Researcher: The target is a glutaredoxin domain-containing protein from Chloroflexus, and the binder is a nanobody.

Target sequence: MAWQLTLYSAADCDDTAQTRALLHERQIVFHEHSIDHDPVAEQFVVFINGGYRSTPTLVFAAGRFKLVVTEPTEAELETALQIAAGLPPAH

Starting nanobody: QVQLVESGGGLVQAGGSLRLSCAASGYTVSILTMGWYRQAPGKERELVAGINSIGGKTYYADSVKGRFTISRDNAKNTVYLQMNSLKPEDTAVYYCAAVLQGRIKIEYWGQGTQVTVSS

This is the structural model for those sequences.
């Protein structure tokens, strides 16, 4: 089933590079969205993280749910992928 | 099961005011942040305003700053959006959202309430 994955990123973020590599290794399709010079994206990242401009922030969108994991470990990414696979289809 | 119930939408003349309310229930973990998104026909859903549970810090889209005020009643876990000086471009379905605390967070949205601003 299709969920959409967005990786919110910032320049000079080592954790973003690590997360990107993990997604590529697992052949996961994603859209990368830089928050640099995008105040709308930055505001969303700050909002979803409870006031912190944290990157990388992964958002799995499926219907009326967003599953959000920030600065994930490999284990957290695996857990998020498993949960996302069980979500109902988006549009 | 988290439930979000929006109210307060409707039809209003340009320059008018509306107050939206959203009550959250059914949660078993702390709510990290609450906010409002809106979606006009043919447009992407956008975050309009947010308020976090720590310190009450607020966030506003540039298009609504100075006109909209978000507030929260912690005792009722209710968030409000006071919308003043409404413009036709504010016409949209407004969705309440809540983000639950956790390493893997889930954002829930309500059913939405229609706001229509006539010129």
């Amino acid at each position: 089933m299709a969920w959409q994955l967005t990786l919110y990123s910032a320049a000079d973020c080592d954790d973003t590079a690590q997360t990107r590599a993990l997604l590529h290794e697992r052949q996961i399709v994603f859209h990368e969205h830089s928050i640099d010079h995008d105040p709308v994206a930055e505001q969303f990242v700050v909002f979803i993280n409870g006031g912190y401009r944290s990157t990388p922030t992964l958002v799995f969108a499926a219907g009326r749910f967003k599953l959000v994991v920030t600065e994930p470990t490999e284990a957290e990414l695996e857990t998020a992928l498993q949960i996302a696979a069980g979500l109902p289809p988006a549009h | 099961q988290v439930q979000l119930v929006e109210s307060g939408g409707g039809l209003v003349q340009a320059g008018g005011s509306l107050r939206l309310s959203c009550a959250a229930s059914g949660y078993t973990v702390s709510i990290l942040t609450m906010g409002w998104y809106r979606q006009a026909p043919g447009k992407e859903r956008e975050l309009v305003a947010g308020i976090n549970s720590i310190g009450g810090k607020t966030y506003y889209a540039d298009s609504v700053k100075g006109r909209f005020t978000i507030s929260r009643d912690n005792a009722k876990n209710t968030v409000y959006l006071q919308m003043n000086s409404l413009k036709p471009e504010d016409t949209a379905v407004y969705y309440c959202a809540a983000v639950l605390q956790g390493r893997i967070k889930i954002e829930y949205w309500g059913q939405g309430t229609q706001v229509t601003v006539s010129s």

Where is the site?

Modeller: It spans the target helix around F47, the strand from F65 to T70, and the helix around A80. Numbering is sequential along each chain, with no antibody scheme. All structures and binding effects here are computed, not measured.

Researcher: The first round makes the nanobody replacements G35E, G50L and E107W. Is that at least as good as the start?

Modeller: No, it is predicted to fall far short, with no reliable pose. Both glycines originally graze target F47, while E107 lies against target I48 and K66, forming a salt bridge and a backbone hydrogen bond with the lysine. Added bulk could crowd either place.

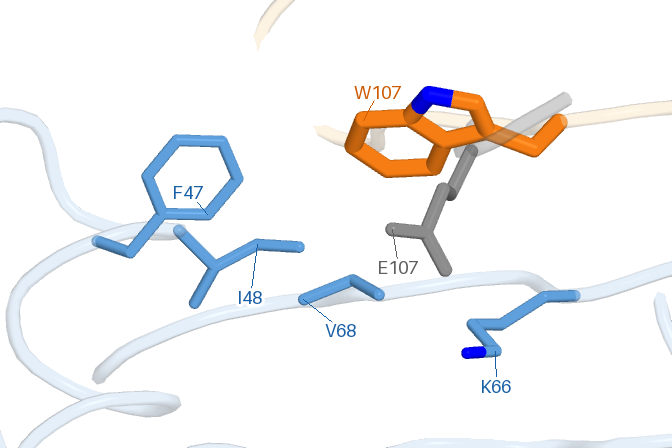
E107W near target F47, I48, K66 and V68, with the old side chain gray, the new one orange and the target blue. Each close-up shows one of several predicted models, with close polar atoms joined by dashes; the text follows the consensus of the predictions, so the two can differ.

Researcher: Imagine only G35V changes. How does affinity compare?

Modeller: Predicted affinity is much lower, and the complex is no longer placed with confidence. G35 in CDR1 has no side chain, so it probably leaves room for the ring of target F47 that a branched valine would take up.

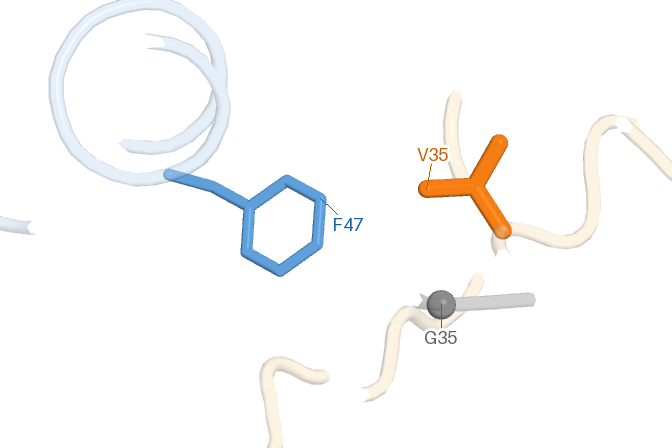
G35V beside target F47.

Researcher: Do G50Q, I106R and Y108S make a weaker or stronger partner?

Modeller: Much weaker in the prediction, with no dependable pose. Glutamine adds bulk near target F47, arginine puts a charge where CDR3's I106 rests on target F65, and serine removes a ring that brushes target R64 and F65. Their effects cannot be separated.

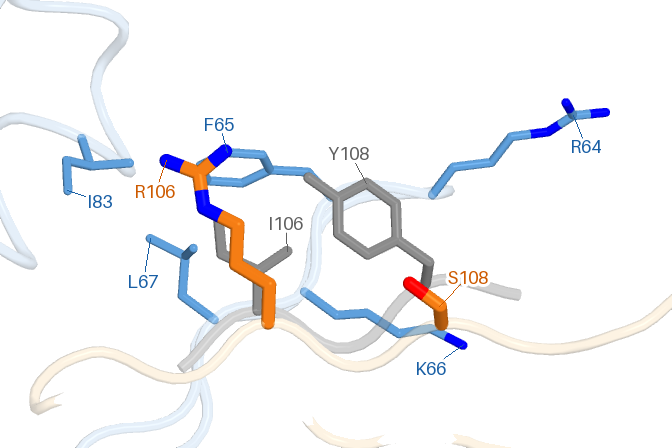
I106R and Y108S near target R64, F65, K66, L67 and I83.

Researcher: Should M34Q and Y108M go into affinity maturation?

Modeller: Yes, they are predicted to boost binding, and both enter the best design so far. Position 34 only skims target F47 before and after. M108 settles against target F65, which the tyrosine only brushed. A flexible, nonpolar chain may fit that ring better, though neither replacement is tested alone.

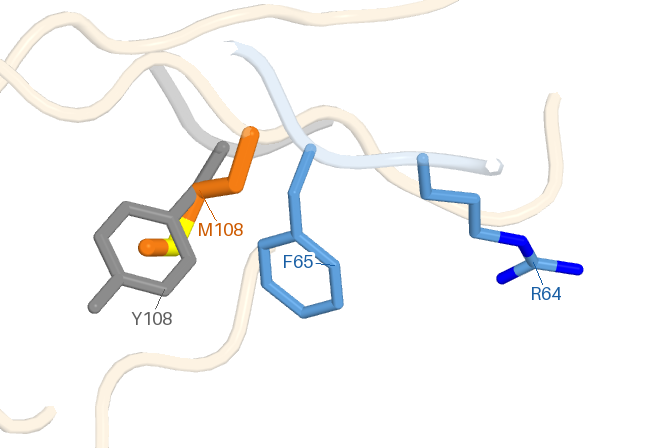
Y108M beside target R64 and F65.

Researcher: Does a variant with K57R and I104R equal the best design so far?

Modeller: No, its predicted binding is far poorer and its pose uncertain. K57 has no steady target contact, whereas I104 nestles among target L67, V69, T79 and A80. Burying a charge in that largely nonpolar pocket is the likelier problem.

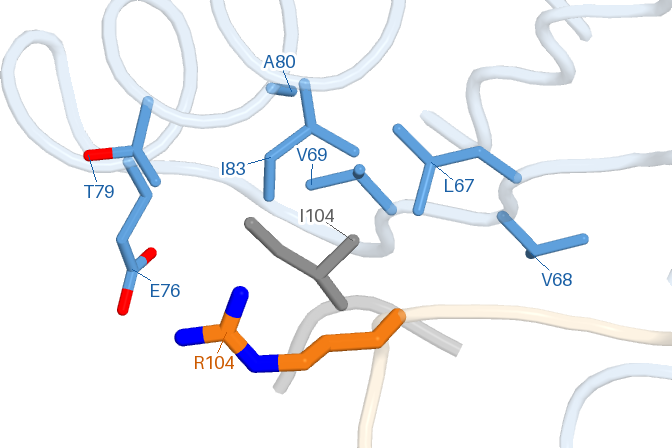
I104R among target L67, V68, V69, E76, T79, A80 and I83.

Researcher: Suppose the only differences are Y59G and I106V. What happens to affinity?

Modeller: It is predicted to stay about the same, and neither is kept. Y59 in CDR2 lies against target V46 and G51 and hydrogen-bonds to the G51 backbone; glycine merely grazes target Q43. Nanobody Y60 loses its backbone bond to Q43, while nanobody L47 gains contact there. Either residue at 106 lightly touches target F65, K66 and L67. The tyrosine's contacts seem dispensable here.

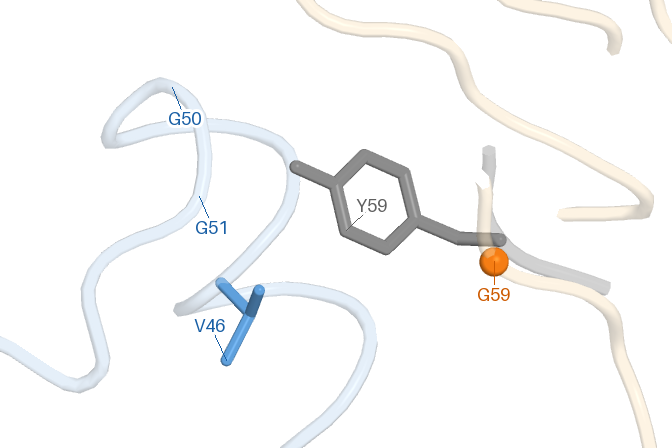
Y59G near target V46, G50 and G51.

Researcher: Is T33D a weaker or stronger partner?

Modeller: Stronger, the prediction suggests, so it joins the best design so far. Both threonine and aspartate sit against target F47, but the surroundings shift. Nanobody Y37 moves from target F47 to F44, Y59 gains F47, and nanobody L47 gains Q43. Nanobody L32 loses contact with target G50, and N52 its hydrogen bond there. Reseating along the helix may help, but these contacts do not explain why aspartate is preferred.

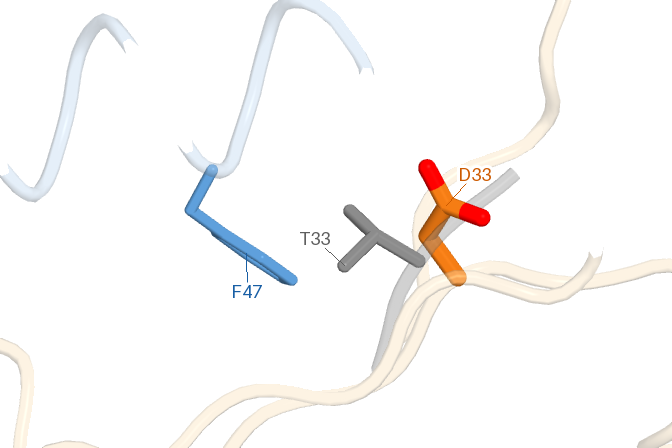
T33D against target F47.

Researcher: Are N52L and E107L worth taking forward?

Modeller: No, together they are predicted to weaken binding. L52 trades the asparagine's hydrogen bond to the target F47 backbone for contact with target F47 and G50, and nanobody Y59 loses its hold on target G51. L107 keeps the I48 contact and the backbone bond to K66, and also leans on K66. Losing polar interactions or the negative charge near that lysine might outweigh the added packing.

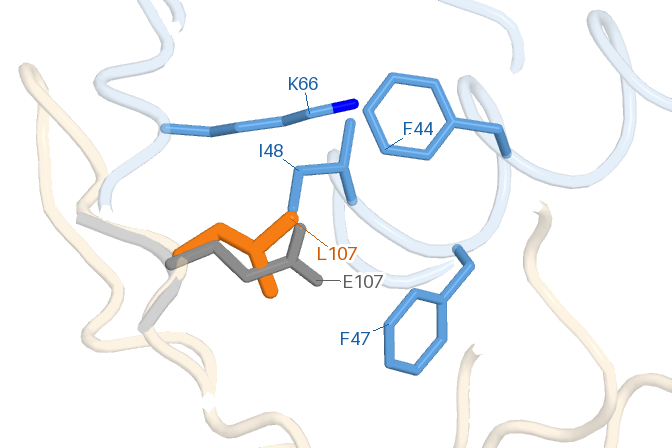
E107L near target F44, F47, I48 and K66.

Researcher: I need to match the best design so far. Do G50R and R103E clear that bar?

Modeller: No, they miss it widely in the prediction, and no convincing pose emerges. R103 hydrogen-bonds to the target T70 backbone and forms a salt bridge with target E76, which glutamate would be expected to repel. Arginine at nanobody position 50 may also crowd target F47.

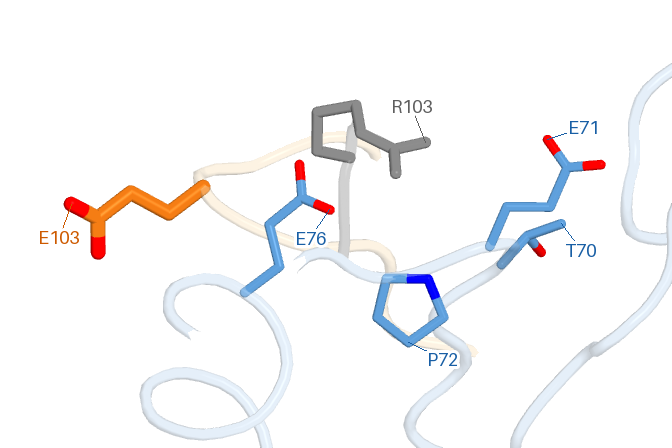
R103E near target T70, E71, P72 and E76, with the variant laid onto the earlier design's pose.

Researcher: Picture G50N with K105L. Where does affinity land?

Modeller: Far lower, as modelled, with the pose unresolved. Nanobody G50 again gains a side chain beside target F47. K105 bonds to target V68 backbone to backbone, which leucine could in principle also do, so that contact alone offers no explanation.

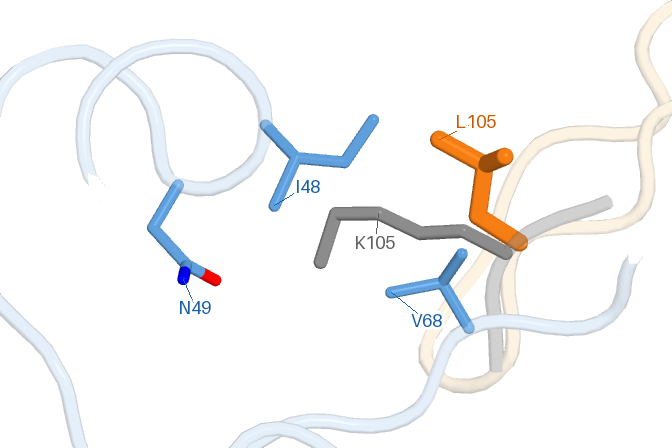
K105L near target I48, N49 and V68.

Researcher: Does E107D alone weaken or strengthen the partnership?

Modeller: It weakens predicted binding greatly, leaving no trustworthy pose. Aspartate keeps the charge but is a carbon shorter. Glutamate's longer stem may be needed to cover target I48 while its backbone pairs with target K66.

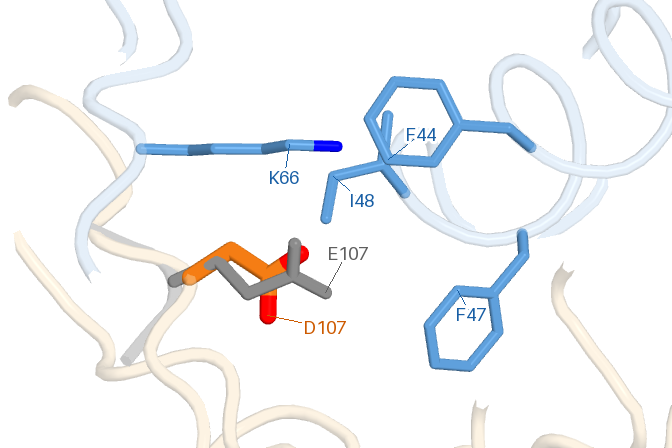
E107D near target F44, F47, I48 and K66.

Researcher: Should G50S, I104V and K105R be taken into maturation?

Modeller: No, they are predicted to undermine binding severely, and the pose becomes unreliable. Serine adds a small side chain near target F47. Valine may underfill the pocket where I104 now also reaches target I83. Arginine changes the residue whose backbone pairs with target V68. Any of them could contribute.

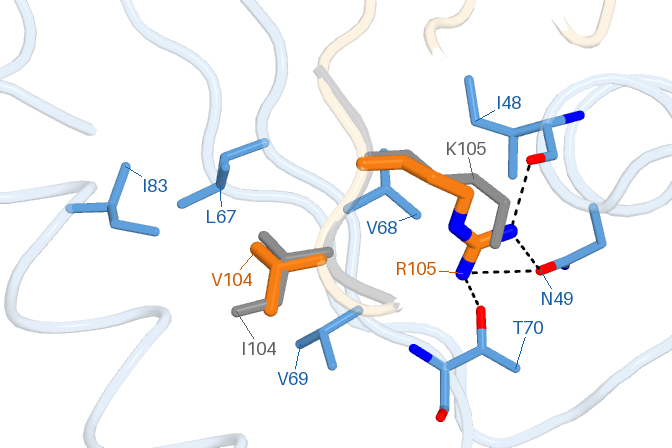
I104V and K105R near target I48, N49, L67, V68, V69, T70 and I83.

Researcher: Does K105R by itself hold level with the best design so far?

Modeller: No, it is predicted to fall well below. Yet arginine keeps the backbone bond to target V68, rests on that residue, and adds hydrogen bonds to target N49, T70 and the I48 backbone. Nanobody L32 regains target G50 and E107 its salt bridge with K66, while nanobody L47 loses Q43. These contacts do not account for the drop, so a busier interface need not be a better one.

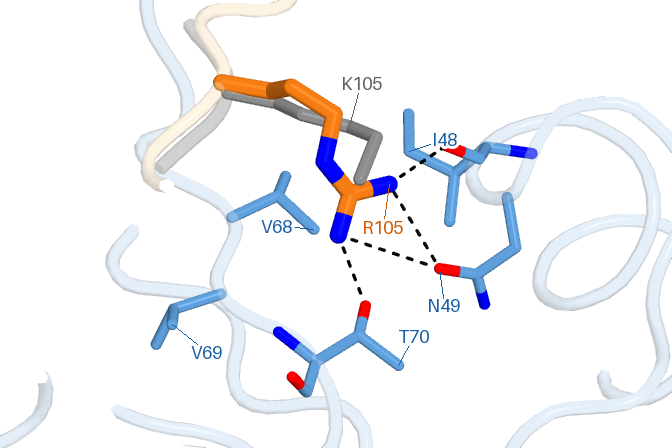
K105R near target I48, N49, V68, V69 and T70.

Researcher: Take D33E, G35S and Y59W. How does affinity compare?

Modeller: It is computed to be much lower, without a credible pose. All three enlarge residues around target F47: D33 rests on it, G35 grazes it, and Y59 lies across V46, F47 and G51. Crowding is plausible and would agree with G35V.

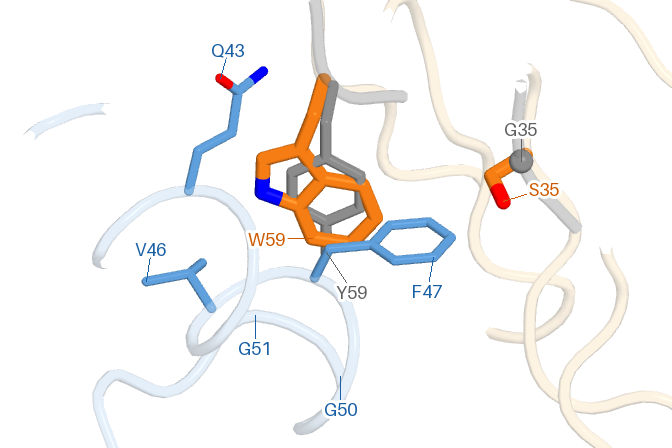
Y59W and G35S near target Q43, V46, F47, G50 and G51.

Researcher: Is E107N weaker or stronger?

Modeller: Far weaker, by prediction, and its placement is uncertain. Like aspartate, asparagine is short and polar, and may cover target I48 poorly beside the backbone pairing with K66. That fits leucine, which retains the I48 contact and a pose in its variant.

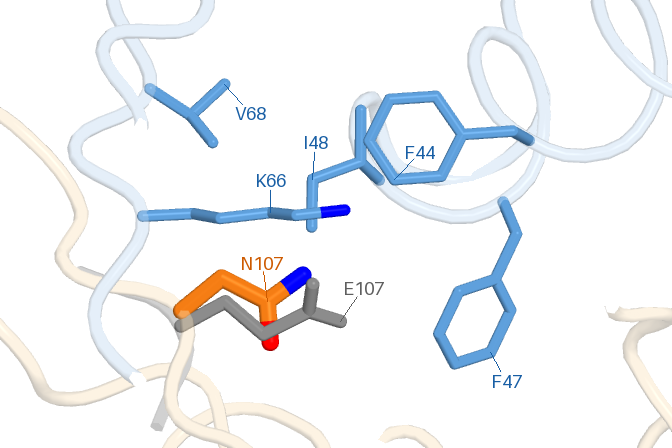
E107N near target F44, F47, I48, K66 and V68.

Researcher: Should Q34N, N52L and I106L go forward?

Modeller: Yes, they are predicted to improve binding, and all are kept. Position 34 still only skims target F47. L52 again swaps a backbone hydrogen bond for contact with target F47 and G50, and Y59 again loses target G51. Leucine at 106 rests on target F65, where isoleucine had lately rested on L67. Nonpolar contact with the two rings may help, but no replacement is isolated. Since N52L also appears in a losing pair, its effect depends on, or is outweighed by, its companions.

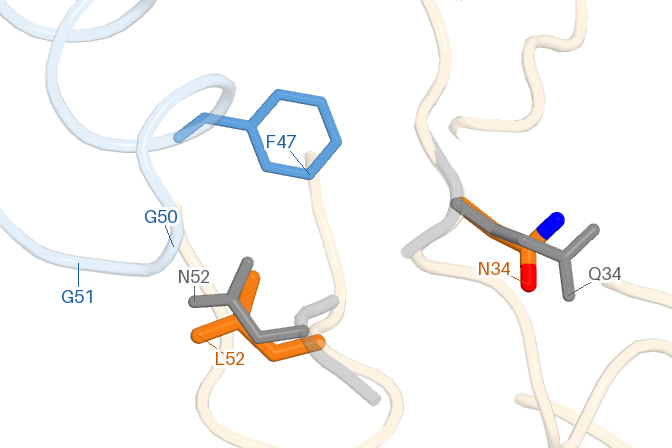
N52L and Q34N near target F47, G50 and G51.

Researcher: Which design is best overall?

Modeller: That last one, which differs from the start by T33D, M34N, N52L, I106L and Y108M. It is predicted to bind far better than the start, with a confidently modelled interface.

Final nanobody: QVQLVESGGGLVQAGGSLRLSCAASGYTVSILDNGWYRQAPGKERELVAGILSIGGKTYYADSVKGRFTISRDNAKNTVYLQMNSLKPEDTAVYYCAAVLQGRIKLEMWGQGTQVTVSS

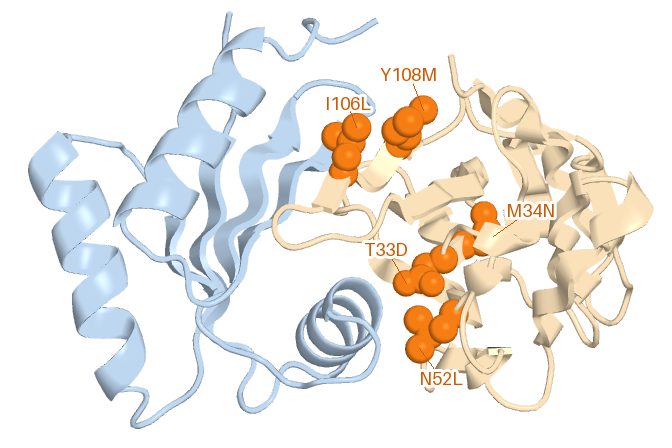
The final complex, with the target pale blue, the nanobody pale orange and side chains that differ from the start as orange spheres.

Researcher: What does this target want from a binder?

Modeller: The predictions favor a close fit around target F47, supplied by nanobody D33, L47, L52 and V99, with Y37 on neighboring F44. They favor glycine at nanobody 35 and 50: every variant adding a side chain there loses its pose, though position 50 is never changed alone.

Along the target strand, they favor backbone pairing from nanobody K105, E107 and W109, with lysine over arginine at 105 and glutamate over shorter polar residues at 107. With less certainty, because these positions change only in combination, they favor a positive R103 facing target E76, a nonpolar I104 filling the pocket by L67 and V69, and nonpolar L106 and M108 against F65. The things to avoid are crowding target F47, putting charge into those nonpolar contacts, and assuming that a similar side chain or an extra hydrogen bond is harmless.